The starting design is a 115-residue nanobody (VHH) set against a largely helical surface of its target, a GCN5-related N-acetyltransferase from Actinomycetes. All structures and outcomes here are computed predictions, not measurements.

Target sequence: MADRARLLSRYRELVLDELPRQARAEGWVVTADHCFGRIVLDHAVQARWYDVLDRRRSPAFAQLDDDRLAAAVALAERIAAEGDPLLRELDAQSLAWRGKRAGGRARPA

Starting nanobody: QLQLVESGGGLVQAGGSMRLSCAASRNVVGWVVGWHRQAPGKQRELVAKIIAILTNYADSVKGRFTISRDNTKNTVYLQMNSLKVEDTAVYYCAAFDILPNKQYWGQGTQVTVSS

Computed backbone of the complex, before any changes:
Amino acid sequence: MADRARLLSRYRELVLDELPRQARAEGWVVTADHCFGRIVLDHAVQARWYDVLDRRRSPAFAQLDDDRLAAAVALAERIAAEGDPLLRELDAQSLAWRGKRAGGRARPA
Amino acid sequence: QLQLVESGGGLVQAGGSMRLSCAASRNVVGWVVGWHRQAPGKQRELVAKIIAILTNYADSVKGRFTISRDNTKNTVYLQMNSLKVEDTAVYYCAAFDILPNKQYWGQGTQVTVSS
């Protein structure tokens, strides 16, 4: 119970503020908070998150159970520590779940 | 490539305390890290794990054991209090990399609790 409130707070800090700010400063592959949200949520549910969570219920990350929320926060912390090389790998996998590749092109069949 | 090295094990009397350390060869921020144990003739079981700030414990150790970590030292700790003979086992440090879903193990450290 107490850990969930702290996880929610940490998620907001990282995904909505720290990661976008760091990404803009360092020129990472994505810089917008919704891109970090996509990447982190997709990996937390191991799929396109729209297929698992209800997009119409805001905020999406609050729909994760404690274990998946902790995983999302841990991944966000790892991105902050490791930077763009890790982020590129995570972004590519997130896009792959959506039938896309980095740069907005669809993956070859 | 991750190496985990446990230390701090040994002989202790029942009711005593002991702290195990696990040194990781690299930064494990964002990994699932924890401790497992294996008593003679038994299967390896989870003792404690930590991911971000979330901790989980086996029922048999709740209230007696505490997992913690210091990311500046790449080290994970297990504080064991009120030790029982049943806690006698080889304790293994474990780290799970969620990408690419790979688990790493230390070599183990023996903890022996005598009555």

Numbering runs sequentially along each chain and follows no antibody scheme. In the binder's CDR1 loop, Arg26 forms a salt bridge with target Glu82 while lying near the like-charged target Arg78; Val29 rests on target Glu77, and Trp31 on target Arg78. In CDR2, Ile51, Ala52 and Leu54 cover the target's Ala70, Ala71, Val73 and Ala74, while Ile53 reaches its Arg6 and Leu7. In CDR3, Asp97 pairs with target Arg78, Ile98 meets target Leu75, and Leu99 meets target Leu90.

Each round mutates the best binder so far, the incumbent, and only a variant that outranks it is carried forward.

## Round 1: p.Asn101Leu

Binder Asn101, in CDR3, only grazes target Gln46. The p.Asn101Leu variant, modelled in complex with the target, is seemingly about as good a binder, so the starting design remains the incumbent. Leucine finds no lasting contact, and the asparagine probably has little to lose in this setting.

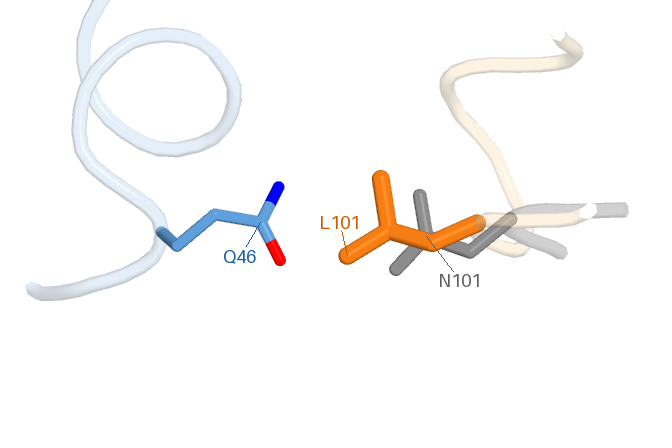
Mutation p.Asn101Leu beside target Gln46, with the old side chain gray, the new one orange and the target residue blue. Each close-up shows one of several predicted models, with close polar atoms joined by dashes; the discussion ignores those that don't recur across predictions.

## Round 2: p.Leu99Gln

Binder Leu99 lies against target Leu90. Compared with the incumbent, p.Leu99Gln is predicted to reduce affinity. The variant cannot be placed reliably on the target, plausibly because a polar amide is a poor partner for a leucine side chain.

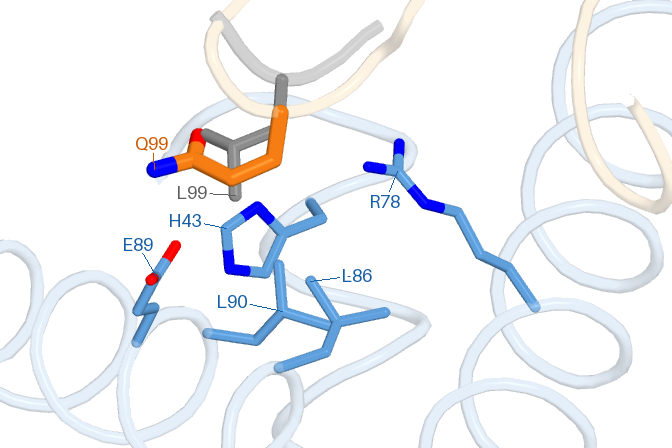
Mutation p.Leu99Gln with target His43, Arg78, Leu86, Glu89 and Leu90.

## Round 3: p.Arg26Tyr/p.Leu54Asn

Binder Arg26 pairs with target Glu82, and binder Leu54 covers target Ala70. Once p.Arg26Tyr/p.Leu54Asn is in the sequence, predicted affinity is far lower, and no dependable binding arrangement emerges. Losing the charge pair, putting a polar group over the alanine, or both could be responsible.

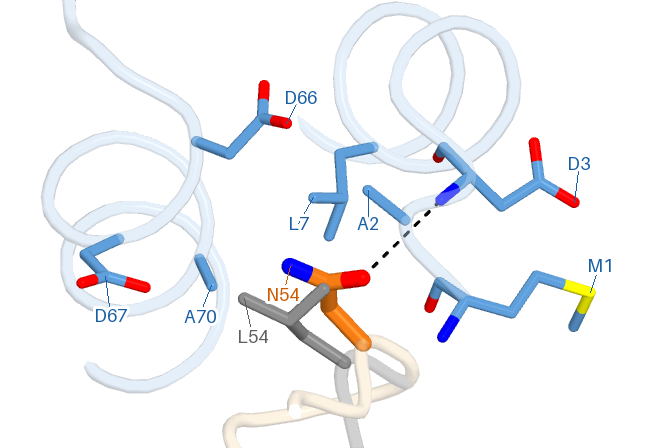
The p.Leu54Asn mutation near target Asp3, Leu7, Asp66, Asp67 and Ala70.

## Round 4: p.Ile98Val

Binder Ile98 presses against target Leu75. Given p.Ile98Val, computed binding rises, and this variant becomes the incumbent. Valine only brushes target Leu75 and Arg78, while binder Leu99 gains contact with target Glu89 and binder Ile51 leaves target Ala74. A side chain shorter by one carbon may let CDR3 settle more comfortably.

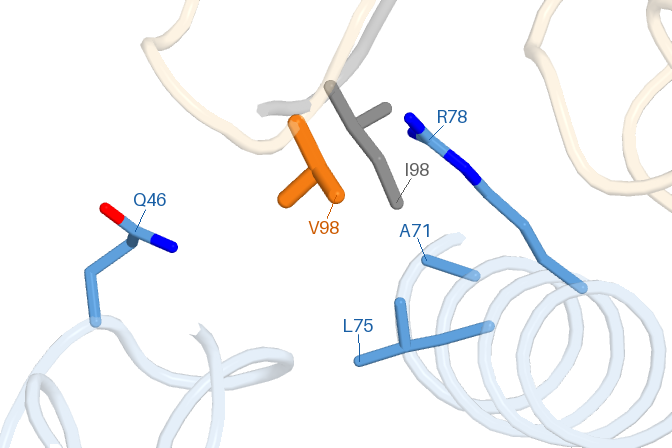
Mutation p.Ile98Val with target Gln46, Ala71, Leu75 and Arg78.

## Round 5: p.Gly30Phe

Binder Gly30, in CDR1, skims target Ala74, Leu75 and Arg78. If the binder carries p.Gly30Phe, it is expected to bind less strongly. The ring lies against target Glu77, Arg78 and Ala81, but the nanobody sits differently. The added bulk probably fits only by displacing a more favorable arrangement.

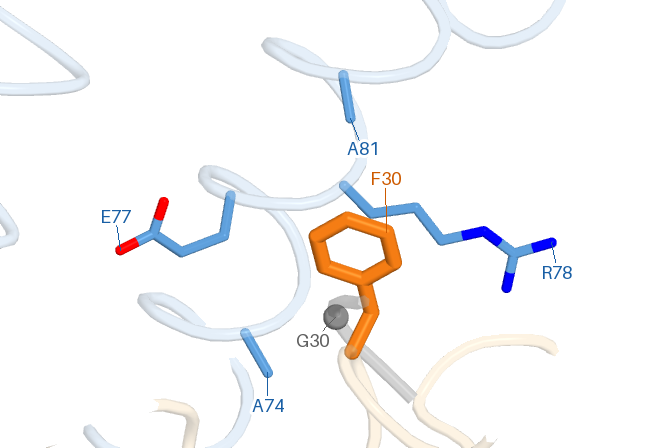
Mutation p.Gly30Phe with target Ala74, Glu77, Arg78 and Ala81.

## Round 6: p.Asn101Leu with Val98

In the present incumbent, Asn101 makes a hydrogen bond to target Gln46. Following p.Asn101Leu, the binder is predicted to bind far less tightly, and its position becomes uncertain. A leucine side chain cannot make that bond, which may explain the contrast with round 1, where there is none to lose.

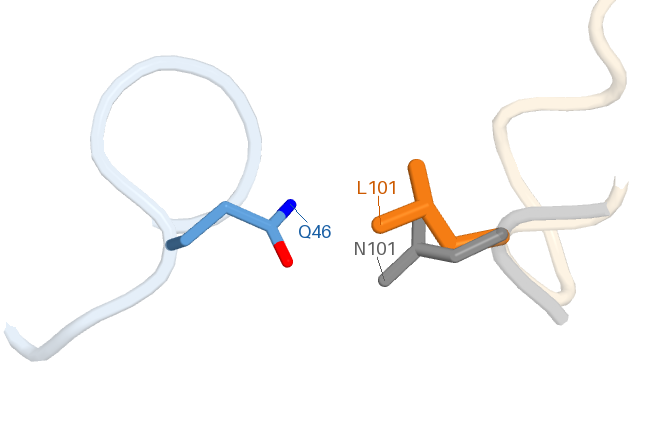
Mutation p.Asn101Leu near target Gln46, with the variant laid onto the earlier design's pose.

## Round 7: p.Ile53Gln

Binder Ile53 rests on target Arg6 and Leu7. Modelled with the target, the p.Ile53Gln variant is seemingly a much weaker binder, with no well-defined placement. The target's leucine and the hydrocarbon stem of its arginine likely favor a nonpolar neighbor.

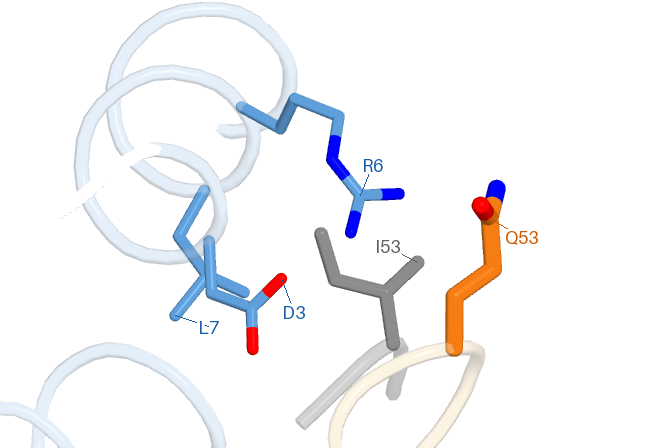
Mutation p.Ile53Gln, laid onto the earlier design's pose, with target Asp3, Arg6 and Leu7.

## Round 8: p.Leu99Ile

Binder Leu99 now touches target Glu89 and Leu90. Relative to the incumbent, p.Leu99Ile is predicted to enhance affinity, and it is kept. Isoleucine has the same partners, so the contacts do not explain the gain. Unlike glutamine it stays nonpolar, and its branching may fit better.

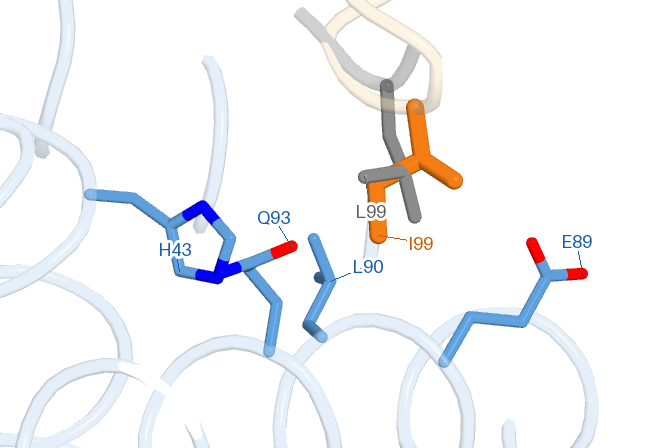
Mutation p.Leu99Ile with target His43, Glu89, Leu90 and Gln93.

## Round 9: p.Ile51Asp/p.Leu54Phe

Binder Ile51 covers target Ala70 and Ala71, while binder Leu54 lies along target Asp66, Asp67 and Ala70. With p.Ile51Asp/p.Leu54Phe in place, expected affinity is much lower, and the model settles on no clear complex. Burying a charge against alanines is probably costly, and the ring may crowd its site, but neither mutation is tested alone.

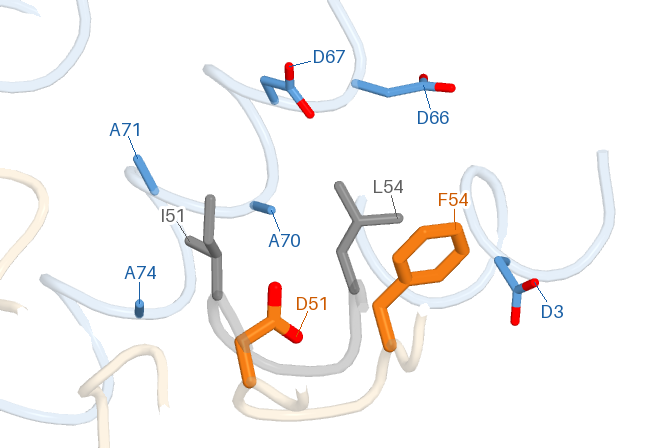
Mutations p.Ile51Asp/p.Leu54Phe with target Asp3, Asp66, Asp67, Ala70, Ala71 and Ala74.

## Round 10: p.Asn101Leu with Val98 and Ile99

Binder Asn101 still hydrogen-bonds to target Gln46. Given p.Asn101Leu, modelled binding drops sharply. As in round 6, the variant has no trustworthy placement, and loss of the hydrogen bond may contribute.

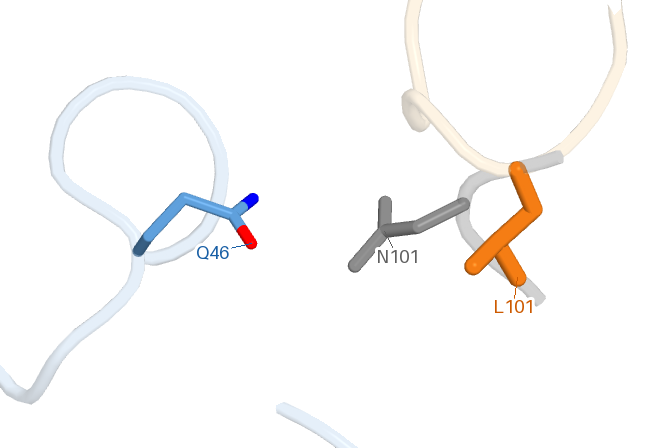
Mutation p.Asn101Leu beside target Gln46.

## Round 11: p.Asn101Leu/p.Gln103Thr

Binder Asn101 bonds to target Gln46, whereas Gln103, also in CDR3, has no consistent target partner. If the binder carries p.Asn101Leu/p.Gln103Thr, it is predicted to bind more strongly, and both mutations join the incumbent. Leu101 lightly touches target Gln46, and Thr103 makes no lasting contact.

Only Thr103 separates this variant from that of round 10, so it makes the difference when Leu101 is present. The contacts do not show how; it may alter the loop's shape so that the hydrogen bond becomes dispensable.

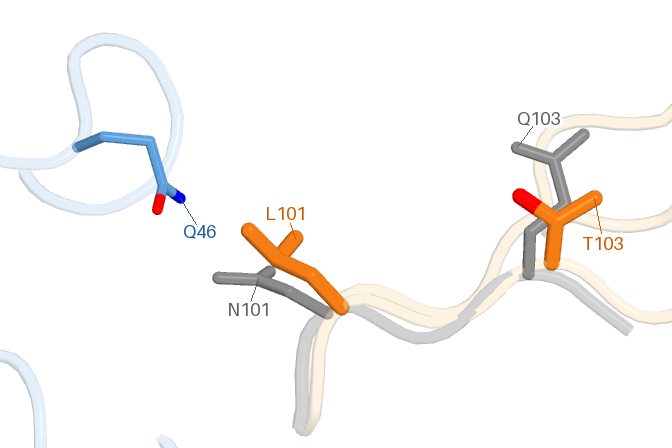
Mutations p.Asn101Leu/p.Gln103Thr with target Gln46.

## Round 12: p.Val29Glu

Binder Val29 now sits against target Ala81. Following p.Val29Glu, the nanobody is expected to bind much less tightly. No reliable complex forms in the model, perhaps because the new carboxylate faces a nonpolar spot close to the like charge of target Glu77.

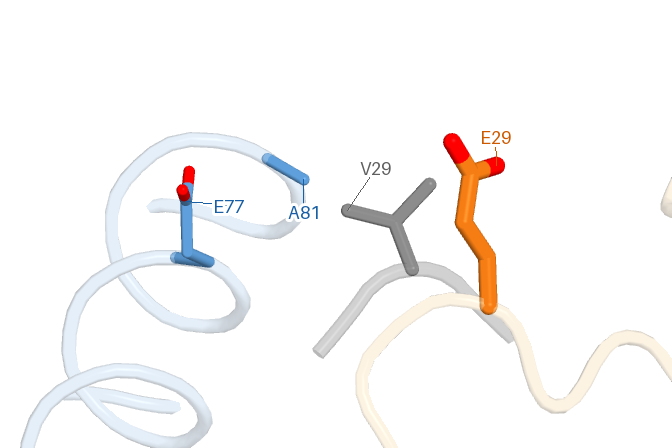
Mutation p.Val29Glu with target Glu77 and Ala81.

## Round 13: p.Val33Leu

Binder Val33, in CDR1, has no persistent contact with the target. The p.Val33Leu variant, modelled in the complex, is seemingly a stronger binder and becomes the incumbent. Leucine likewise has no steady partner, and binder Ala52 loses a contact with target Ala70. Neither explains the gain, which may come from packing within the nanobody.

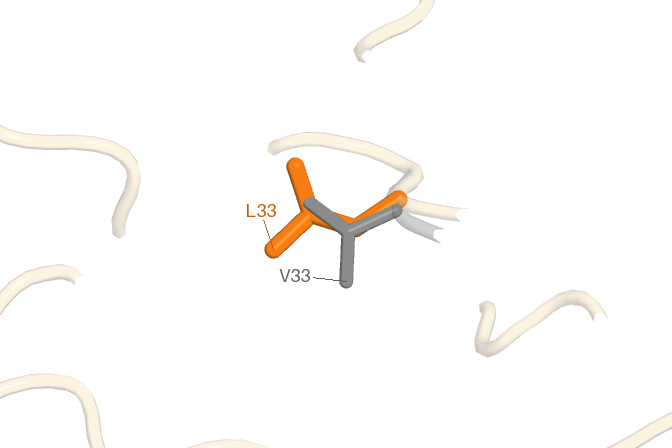
Mutation p.Val33Leu, with no target residue close enough to be drawn.

## Round 14: p.Asp97Ala

Binder Asp97 forms a salt bridge with target Arg78. Compared with the incumbent, p.Asp97Ala is predicted to reduce affinity. Alanine scarcely reaches the arginine, binder Asn56 loses a hydrogen bond to target Asp67, and binder Leu101 loses its packing against target Gln46. Binder Val29 gains contact with target Glu77, and Ile99 gains target Leu86 plus a backbone hydrogen bond to target Arg78, but these apparently cannot offset the losses.

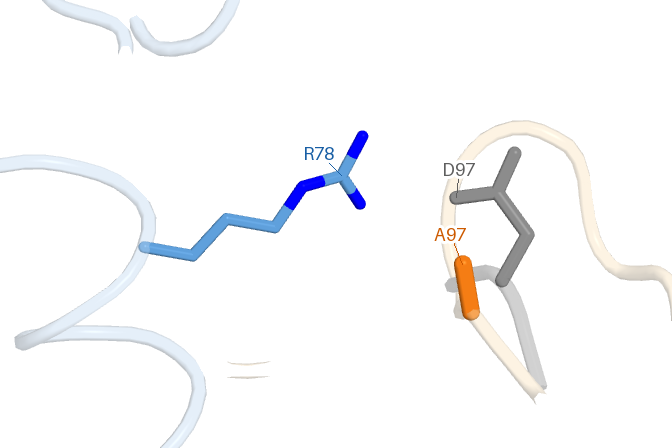
Mutation p.Asp97Ala beside target Arg78.

## Round 15: p.Leu101Gly

Binder Leu101 now rests against target Gln46. Once p.Leu101Gly is in the sequence, computed affinity is far lower. Glycine keeps no stable contact. Although binder Val29 picks up target Glu77, binder Leu54 and Asn56 release target Asp67, and Ile99 releases target Glu89. A more flexible CDR3 may loosen the interface well beyond the mutated site.

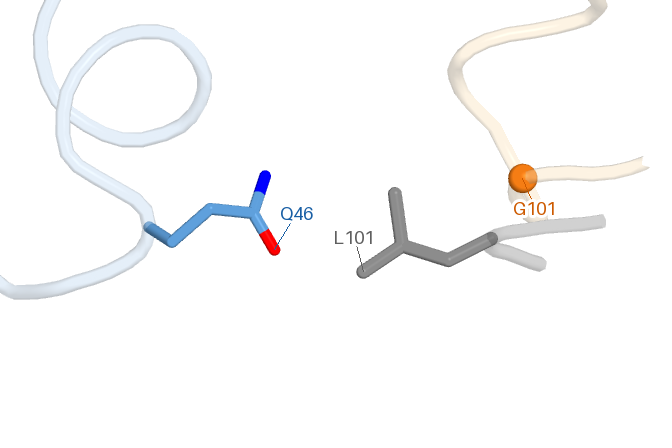
Mutation p.Leu101Gly beside target Gln46.

## Round 16: p.Val98Gly

Binder Val98 makes only glancing contact with target His43, Leu75, Arg78 and Leu90. Given p.Val98Gly, predicted binding drops steeply. Glycine just grazes target Arg78. Binder Val29 gains target Glu77, but binder Asn56, Ile99 and Leu101 lose their respective holds on target Asp67, Glu89 and Gln46. Valine probably fills space and steadies the loop without isoleucine's extra bulk.

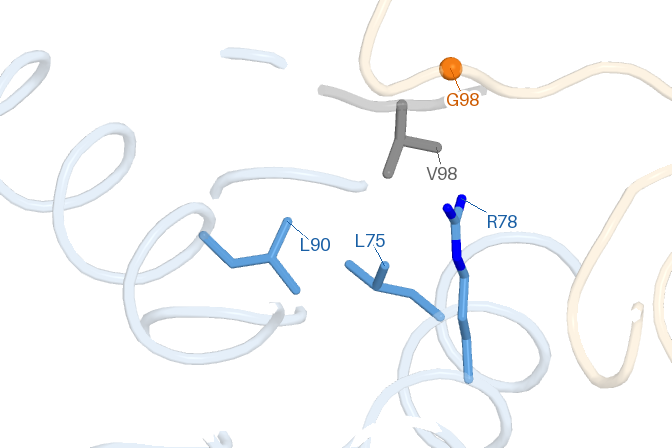
Mutation p.Val98Gly with target Leu75, Arg78 and Leu90.

## Round 17: p.Trp31Gly

Binder Trp31 lies against target Arg78. If the nanobody carries p.Trp31Gly, it is expected to bind far less strongly, and its placement is unresolved. An indole ring offers arginine a broad, electron-rich face, so glycine likely removes a valuable surface and may also slacken CDR1.

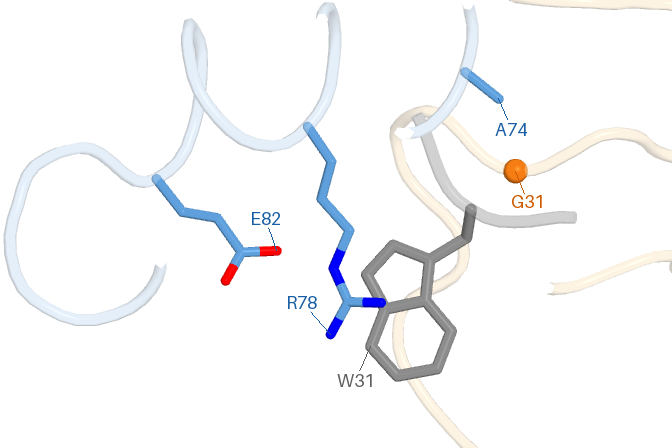
Mutation p.Trp31Gly with target Ala74, Arg78 and Glu82.

## Round 18: p.Asp97Thr

The incumbent's Asp97 retains its salt bridge to target Arg78. Following p.Asp97Thr, the binder is predicted to bind less tightly. Threonine nestles against the arginine, binder Ile99 adds a backbone hydrogen bond to it, and binder Val29 meets target Glu77. Binder Asn56 and Leu101 again lose their holds on target Asp67 and Gln46. Together with the alanine result, this suggests that the negative charge matters more than contact alone.

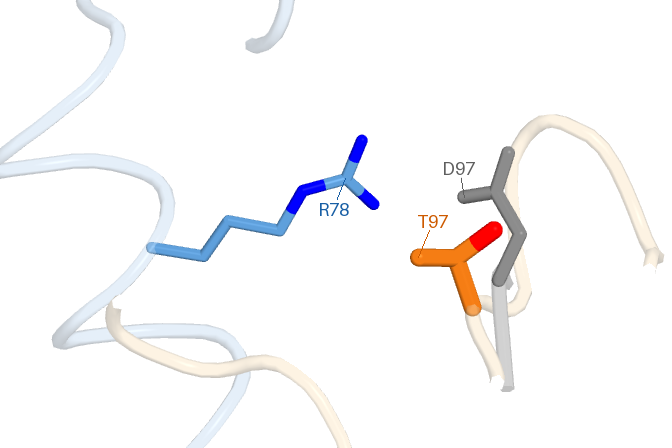
Mutation p.Asp97Thr beside target Arg78.

## The final design and what the target favors

The overall best is the round 13 variant, carrying p.Val33Leu/p.Ile98Val/p.Leu99Ile/p.Asn101Leu/p.Gln103Thr. It is predicted to bind far better than the start, and its interface is modelled with confidence.

Final nanobody: QLQLVESGGGLVQAGGSMRLSCAASRNVVGWVLGWHRQAPGKQRELVAKIIAILTNYADSVKGRFTISRDNTKNTVYLQMNSLKVEDTAVYYCAAFDVIPLKTYWGQGTQVTVSS

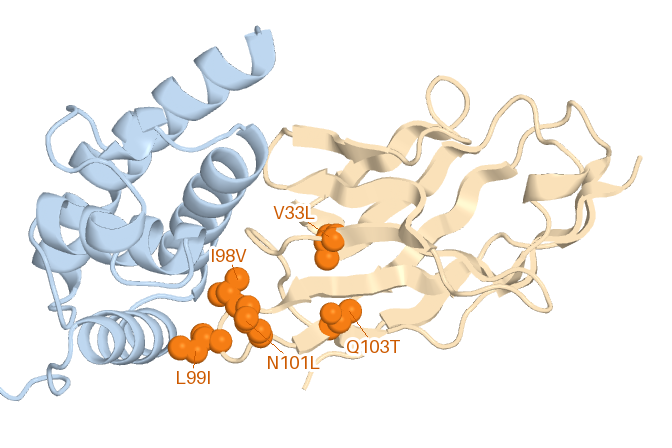
The whole final complex, with the target pale blue, the binder pale orange and side chains that differ from the start as orange spheres.

The predictions favor a mostly nonpolar binding surface with a few well-placed polar groups. Target Arg78 is best served by an aromatic ring at binder position 31 and a carboxylate at 97. Nearby, binder Val29 covers target Ala81, Gly30 keeps the loop slim, and Arg26 pairs with target Glu82.

In CDR2, the favored design lays the aliphatic Ile51, Ala52 and Leu54 over the target's alanine-rich helix, sets Ile53 against target Asp3, Arg6 and Leu7, and bonds Asn56 to target Asp67. Support for binder positions 26, 51 and 54 comes only from paired mutations, and 52 and 56 are untested.

In CDR3, the models prefer a compact valine at 98, isoleucine at 99 against target Glu89 and Leu90, and leucine at 101 against target Gln46, provided binder Thr103 accompanies it. They also favor binder Leu33, despite its lack of steady target contact.

The predictions argue against polar or charged replacements at binder positions 29, 53 and 99, a bulky ring at 30, removing the charge at 97, and glycine at 31, 98 or 101.